Reshaping an antibody against a proline-rich patch of DUF2249

A proline wedged between two more prolines marks the site on this target, a DUF2249 domain-containing protein from Chromatiales. Nearby lie a loop with two consecutive arginines and a helical face bearing tyrosine, isoleucine and still more proline.

The target sequence was: MEIRLDVRDLPPPEPMQQVLDRLPELAPGDLLRMLHRRDPYPLYPILKDMGFAHTVRHRLEVPFEILIWRADGPVPDAVRNEQPGAGS

The starting antibody Fv was: VH: QVQLVQSGAEVKKPGASVKVSCKASGYTSRFAFLHWVRQAPGQGLEWMGWILEDFSSTNYAQKVQGRVTMTADTSTSTAYMDLRSLRSDDTAVYYCAREKFHIEFDVWGQGTTVTVSS VL: DIVMTQTPLSLSVTPGQPASISCKSSQSDPDSRGSSAIYWYLQKPGQPPQLLIYEDSFRASGVPDRFSGSGSGTDFTLKISRVEAEDVGIYYCMQEYRESHTFGQGTKVEIK

The two are predicted to dock like this:
């Protein structure tokens, strides 16, 4: 199952609040896909400490697509099939 | 209303350590970052690092890496910055400052003057 | 290893006139677009700094609309449309880049 979150038009702190509100809904093996105007660096230490893994994809016109999943679950297919970009 | 109240002024000799405290009052989000920023006399601002208080995760500026330890006691809503092996160029006002979700340093402490002299 | 360069370093303004402060980042990597943000602070005499502008152009709560931030890439500007006596102090830009935080050297604003 995939949760899609487009926060590109939201001002701080709303993008971070929305992703943090949705993380508890994420089951093992599910994916959260976030579209963001900026690389949300403050999110990454929070994800690690909450037991989530992530990867960042830099795409023209997006420009940041952040994939988030539970570290204690299987890696989602979307992550396996496309693995370029900065790691956690 | 969130306020940050810091410990009092300190006078130290070179080679000593200093530990500055920063107590939060009012509501603070679980995911708040606390930063430390210093200002030498007549100089600009210099970022020293942050702690993610609830998880004790830290990130230190390269210039102070190895000499600084940032900690938090969530039961007292108090954060600490411990700077070791003090030098005269560590003489500064030390500020704590809060970040909430890319709103960088929206609340600042009053500052703590640390003087390092022989 | 970012250097933030502010110009001018000092500014003397007649009350009611506009002021403009420039901040230039040494970070020129095109792949860093959108992975950094610029912040502006005012440090009034004898006070800690206070936030004016976050993430390039958003005004902090309680900051008057005479303050505006703009810019992109490596060049950023803080504008004050009409300087008032309460605006006296030292203005700092700061760049957040990959969890690093770098301040400019400051611009002192005084009233003529």
């Amino acid at each position: 199952m995939e949760i899609r979150l487009d926060v590109r038009d939201l001002p701080p702190p709303e993008p971070m609040q929305q992703v943090l509100d949705r993380l508890p809904e994420l089951a093992p093996g599910d994916l959260l896909r976030m579209l963001h105007r900026r690389d949300p660096y403050p999110l990454y230490p929070i994800l690690k400490d909450m037991g989530f893994a992530h990867t960042v994809r830099h795409r023209l016109e997006v420009p940041f697509e952040i994939l988030i999943w539970r570290a204690d679950g299987p890696v989602p297919d979307a992550v396996r099939n496309e693995q370029p970009g900065a790691g956690s | 209303q969130v306020q940050l109240v810091q410990s009092g002024a300190e006078v130290k000799k070179p080679g000593a350590s200093v530990k500055v405290s920063c107590k939060a009052s009012g509501y603070t989000s679980r995911f708040a970052f606390l930063h430390w920023v210093r200002q030498a006399p007549g100089q600009g601002l210099e970022w020293m690092g942050w702690i993610l208080e609830d998880f004790s995760s830290t990130n230190y500026a390269q210039k102070v890496q190895g000499r600084v330890t940032m900690t938090a006691d969530t039961s007292t809503s108090t954060a600490y910055m411990d700077l070791r092996s003090l030098r005269s160029d560590d003489t500064a006002v030390y500020y704590c400052a809060r970040e909430k979700f890319h709103i960088e340093f929206d609340v600042w402490g009053q500052g703590t003057t640390v003087t390092v002299s022989s | 290893d970012i250097v933030m360069t502010q110009t001018p370093l000092s500014l003397s303004v007649t009350p009611g006139q506009p002021a403009s402060i420039s901040c230039k980042s040494s970070q020129s990597d095109p792949d860093s677009r959108g992975s950094s943000a610029i912040y502006w602070y005012l440090q009034k005499p004898g006070q800690p700094p206070q936030l004016l502008i976050y993430e390039d152009s958003f005004r902090a709560s309680g900051v008057p609309d005479r303050f505006s931030g703009s810019g992109s890439g490596t060049d950023f500007t803080l504008k004050i449309s009409r300087v008032e006596a309460e605006d006296v102090g030292i203005y700092y830009c700061m760049q957040e880049y990959r969890e690093s935080h770098t301040f400019g050297q400051g611009t002192k604003v005084e009233i003529k």

Each mutant was made from, and compared with, the best design so far, called the working design. All structures and outcomes here were computed, not measured. Numbering runs sequentially along each chain; antibody residues carry VH or VL, and unprefixed residues belong to the target.

The first swap, VH H102W in CDR-H3, was predicted to be helpful. Histidine had rested against the target's P12, P40 and P42. Tryptophan kept those and also reached H36, R38 and D39, so its broader ring probably covered this loop more fully. Although a backbone hydrogen bond between VL G34 and D39 disappeared, this became the working design.

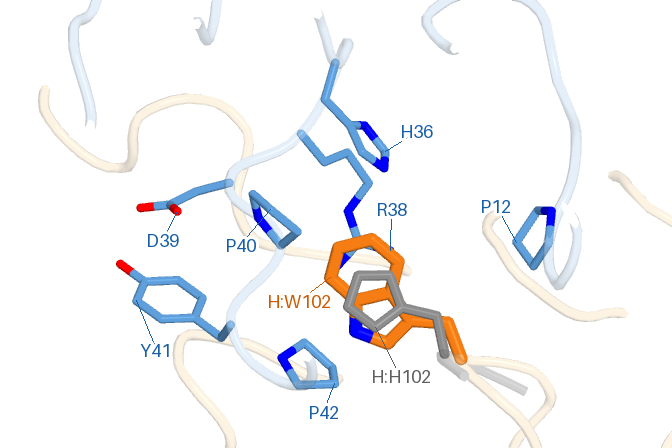
VH H102W, with the old side chain in gray, the new one in orange and target residues including P12, R38 and P42 in blue. These views use one predicted model apiece and draw its polar contacts as dashes; the text follows the consensus of the predictions, so the two can differ.

VH W102Y ranked worse. Tyrosine made hydrogen bonds to the backbone of D39 and Y41 but no longer packed against H36 or D39. The new bonds apparently could not replace the larger ring's coverage, and tryptophan stayed.

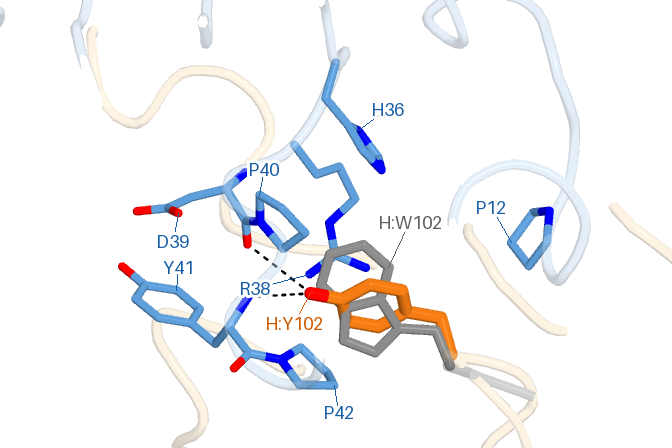
VH W102Y beside target P12, H36 and R38 through P42.

The calculation strongly disfavored VH F33D, in CDR-H1. Phenylalanine had lain across P42, P45 and I46, whereas aspartate found no lasting partner. A short, charged side chain is likely a poor match for that nonpolar helical face.

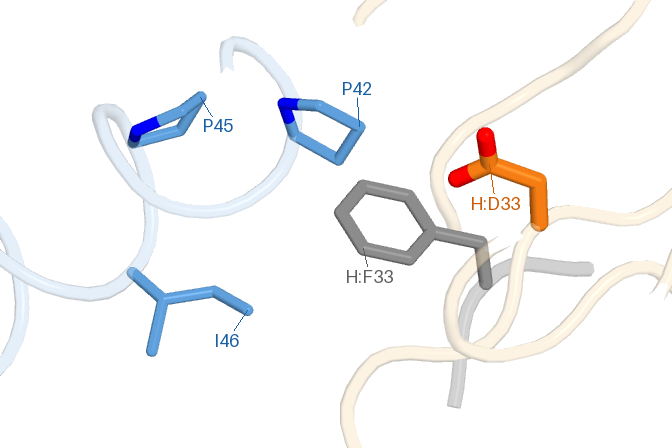
VH F33D with target P42, P45 and I46.

Computed binding went down with VH W102Y + VL E96D. The tyrosine again formed backbone hydrogen bonds and lost H36. In CDR-L3, the shorter acid gave up a salt bridge to R38 and hydrogen-bonded to Y41 instead. It did not rescue the tyrosine, though its own effect was not isolated.

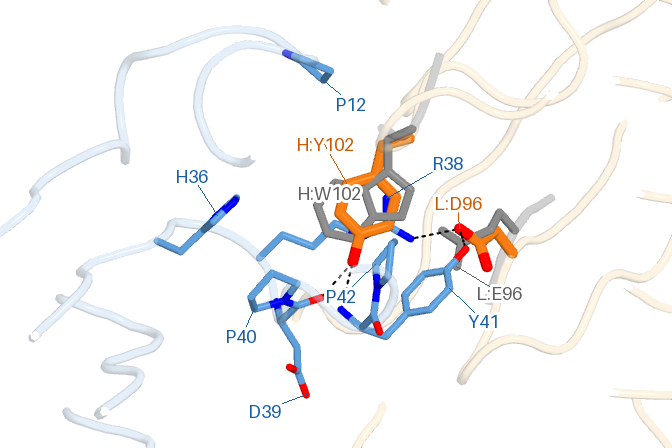
VH W102Y + VL E96D with target residues including R38, D39 and Y41.

VH L52M + VL A37Y was predicted to be harmful. Methionine in CDR-H2 kept leucine's contacts with P45 and I46, and tyrosine in CDR-L1 leaned on R38, which alanine had only grazed. However, VH F33 lost P45 and I46, and VH F101 lost Q17. Those indirect losses may explain the result, but neither swap can be blamed alone.

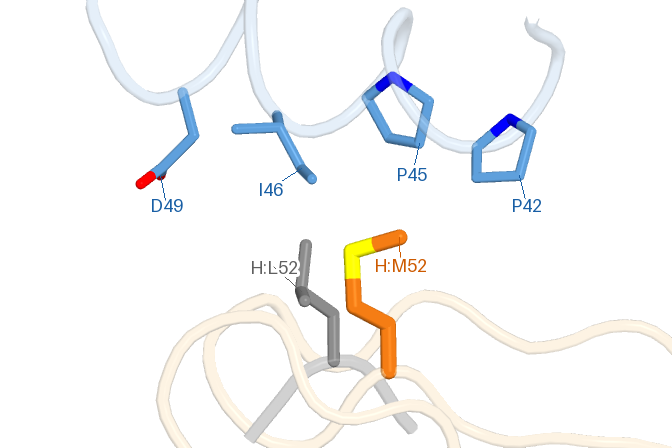
VH L52M with target P42, P45, I46 and D49.

VL G34E, in CDR-L1, left the ranking about where it was and was not kept. Glycine had only brushed R37, R38, D39 and F64, and glutamate made no sustained contact, suggesting a peripheral position.

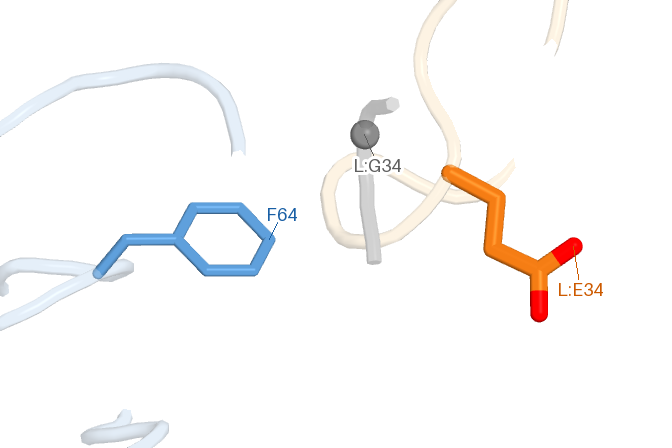
VL G34E with target F64.

VL E55W, in CDR-L2, was disfavored. Glutamate had touched P12 and formed salt bridges with R37 and R38. Tryptophan lay against the same residues but could not pair with the arginines' positive charges, which was probably the cost.

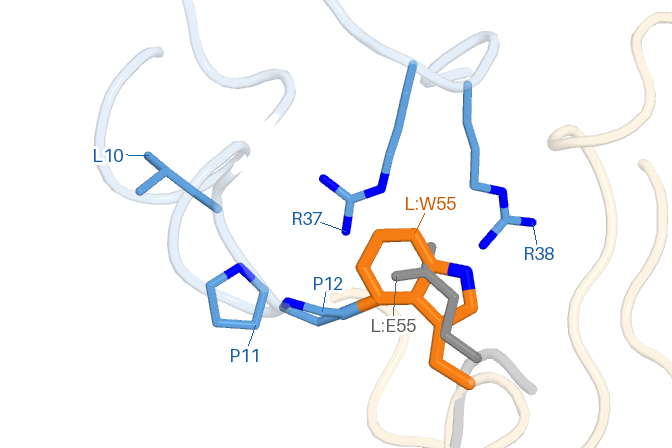
VL E55W with target residues including P12, R37 and R38.

With VH F33Y + VL S36G, computed binding went up, and both swaps entered the working design. Tyrosine stayed against P42 and added a hydrogen bond to its backbone, while losing P45 and I46 in this model. Glycine in CDR-L1 skimmed R38 much as serine had, and VL Y54 gained a hydrogen bond to the backbone of P12. The added hydroxyl is a plausible contributor, but the swaps were not tested separately.

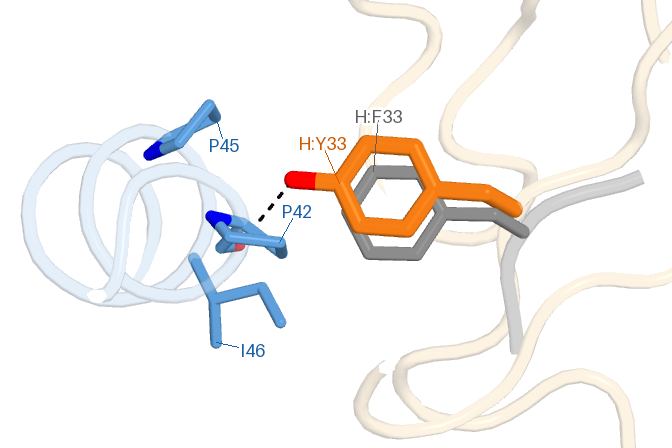
VH F33Y with target P42, P45 and I46.

VL R98F, in CDR-L3, was predicted to be harmless but no help. Phenylalanine settled against Y41, where arginine had made only glancing contact with D39 and Y41. Arginine was retained.

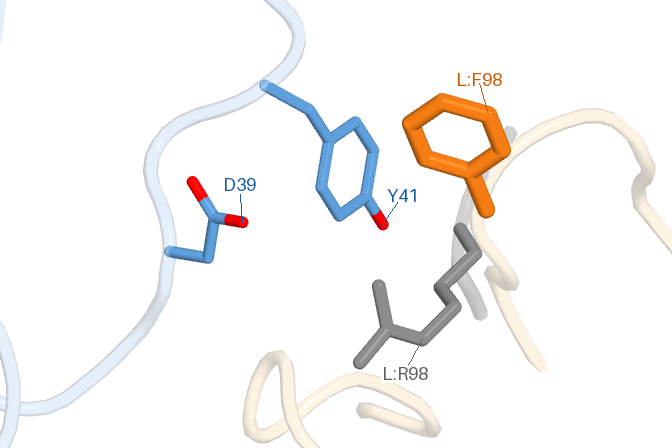
VL R98F with target D39 and Y41.

The mutant VH F31L + VL R98K ranked about level with the working design and was set aside. In CDR-H1, leucine held I46 but lost phenylalanine's reach to L20 and M50, while lysine packed against Y41. Gains elsewhere, including VH Y33 against I46 and VH W50 against P45, may have offset the losses.

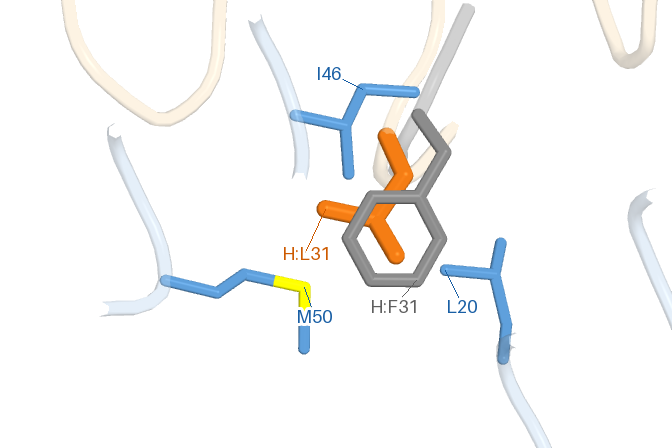
VH F31L with target L20, I46 and M50.

VH F101L, in CDR-H3, made little difference to computed binding and was not carried forward. Phenylalanine had spanned P13, M16, Q17 and L20, while leucine reached just P13 and M16. That may have been enough, especially as VH Y33 and VH W50 picked up contacts on the other helix.

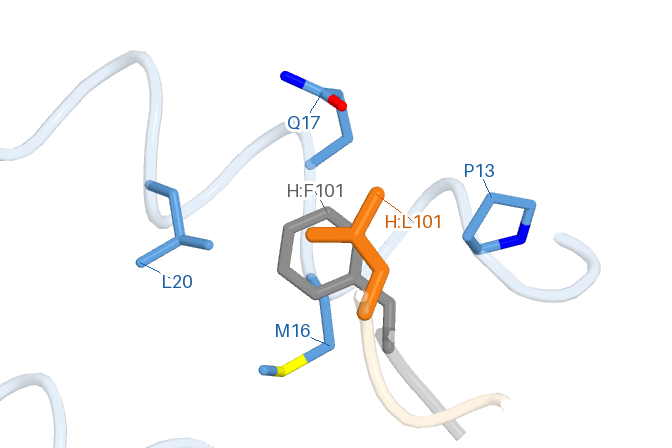
VH F101L with target P13, M16, Q17 and L20.

The calculation favored VH K100L, which joined the working design. Neither lysine nor leucine at this CDR-H3 position touched the target consistently, and elsewhere VH W102 lost D39 and VL F58 lost P12. The contacts do not explain the gain.

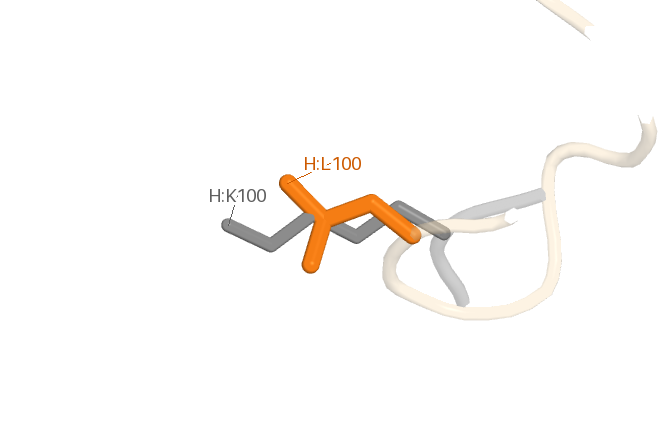
VH K100L, with no target residue near enough to be drawn.

VH I103W + VL R98G ranked far worse. Isoleucine in CDR-H3 had fitted against P12 and P13; tryptophan kept only P13, and neighboring VH W102 lost R38. Glycine scarcely reached Y41, which the arginine packed against in the working design. Crowding near the prolines, removal of the VL side chain, or both could be responsible.

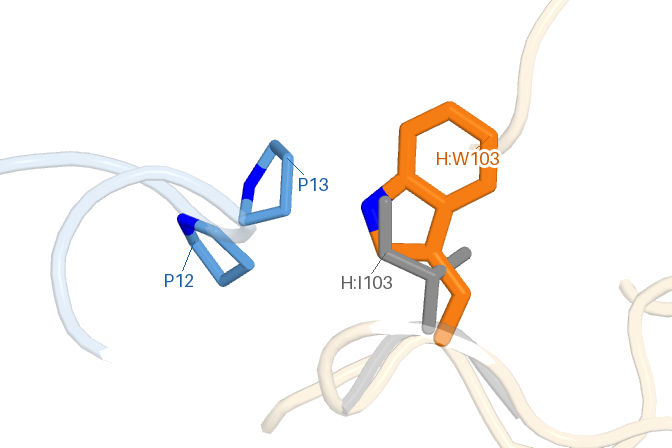
VH I103W with target P12 and P13.

VL R33G, in CDR-L1, came out roughly neutral and was not adopted. Arginine had merely grazed F64, so there was apparently little to lose when glycine made no stable contact.

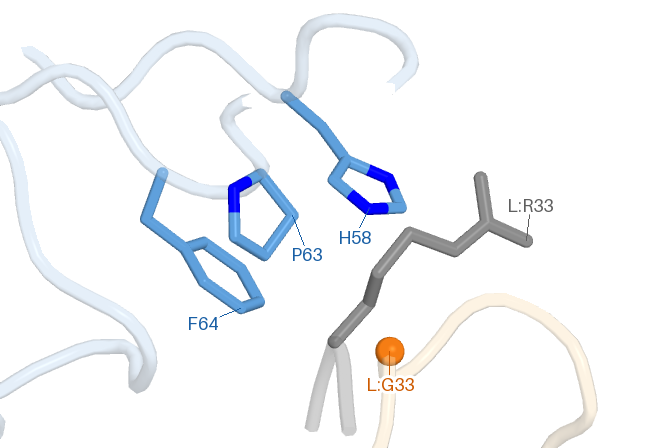
VL R33G with target H58, P63 and F64.

Computed binding fell sharply with VH L52P. Leucine's packing against P45 and I46 vanished, as did the hydrogen bond from VH S57 to D49 and the contact of VH F31 with M50. Proline restricts the backbone and may have distorted CDR-H2, spreading the damage.

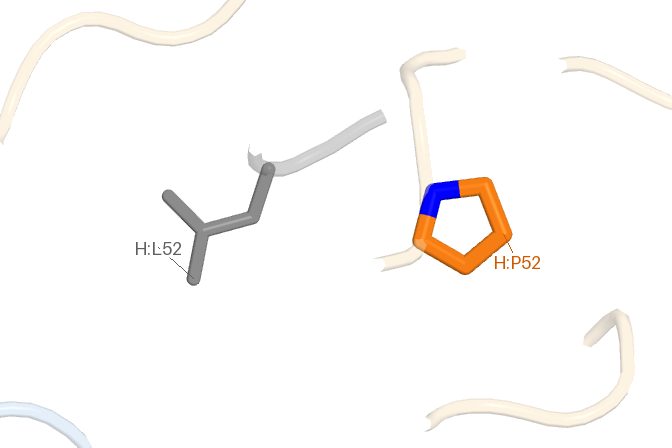
VH L52P, with the old binder laid onto the new pose and no target residue near enough to be drawn.

VH F101V was predicted to be harmful. Of the stretch from P13 to L20 that phenylalanine had covered, valine only brushed P13, and VH I103 lost P12 and P13. Since leucine had been tolerated earlier, valine was probably too short, or branched too close to the backbone.

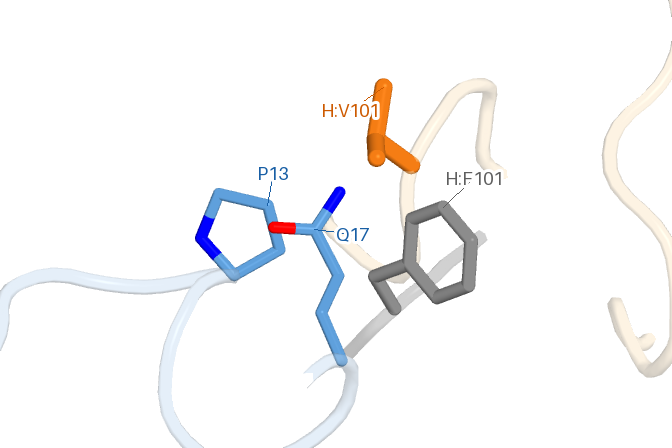
VH F101V with target P13 and Q17, the old binder laid onto the new pose.

VH Y33W + VL G34N was heavily disfavored. Tryptophan kept the packing that tyrosine now had against P42 and I46, but lost the hydrogen bond to the P42 backbone. Asparagine lightly touched H58 and F64. Meanwhile, VH L52 lost P45 and VH S57 lost its bond to D49. The bulkier ring may have displaced CDR-H2, though the paired swaps leave the cause open.

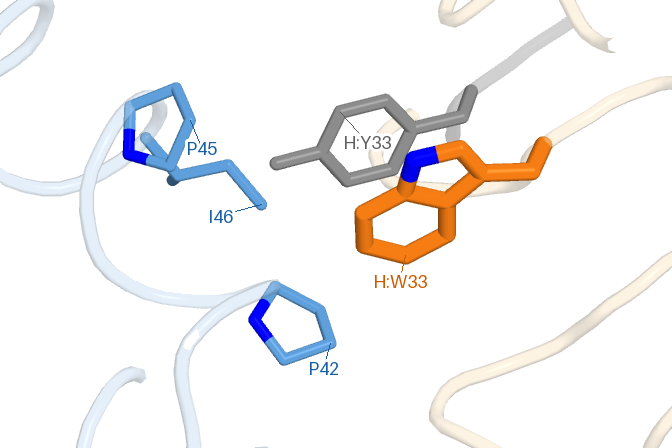
VH Y33W with target P42, P45 and I46.

The best design overall carried VH F33Y + VH K100L + VH H102W + VL S36G. It ranked far better than the start, and its interface was predicted with confidence.

Its sequence was: VH: QVQLVQSGAEVKKPGASVKVSCKASGYTSRFAYLHWVRQAPGQGLEWMGWILEDFSSTNYAQKVQGRVTMTADTSTSTAYMDLRSLRSDDTAVYYCARELFWIEFDVWGQGTTVTVSS VL: DIVMTQTPLSLSVTPGQPASISCKSSQSDPDSRGSGAIYWYLQKPGQPPQLLIYEDSFRASGVPDRFSGSGSGTDFTLKISRVEAEDVGIYYCMQEYRESHTFGQGTKVEIK

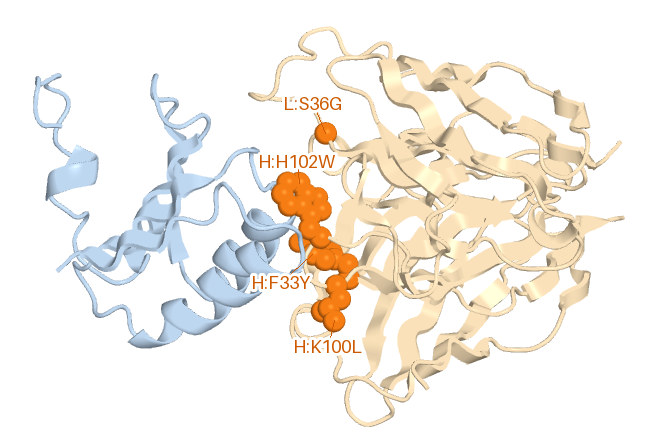
The final complex, with the target in pale blue, the binder in pale orange and side chains that differ from the start as orange spheres.

Against this target, the predictions favored broad nonpolar contact with the prolines and helices, mostly from VH. They preferred tryptophan at VH 102, over R38, P40 and P42, and phenylalanine or leucine at VH 101, against P13 and M16. The best design met P12 and P13 with isoleucine at VH 103, and covered P42, P45 and I46 with tyrosine at VH 33 and leucine at VH 52. Its polar anchors were glutamate at VL 55, paired with R37 and R38, and hydrogen bonds from VH Y33 to the P42 backbone and VH S57 to D49. Leucine at VH 100 was favored without evident contact, while VL 33, VL 34 and VL 98 tolerated the single swaps tried.

The predictions argued against aspartate at VH 33, proline at VH 52, valine at VH 101, a smaller ring at VH 102, and trading the charge at VL 55 for bulk. Extra size was favored where it extended coverage of the target, and tended to be disfavored where established packing or polar bonds were lost along with it.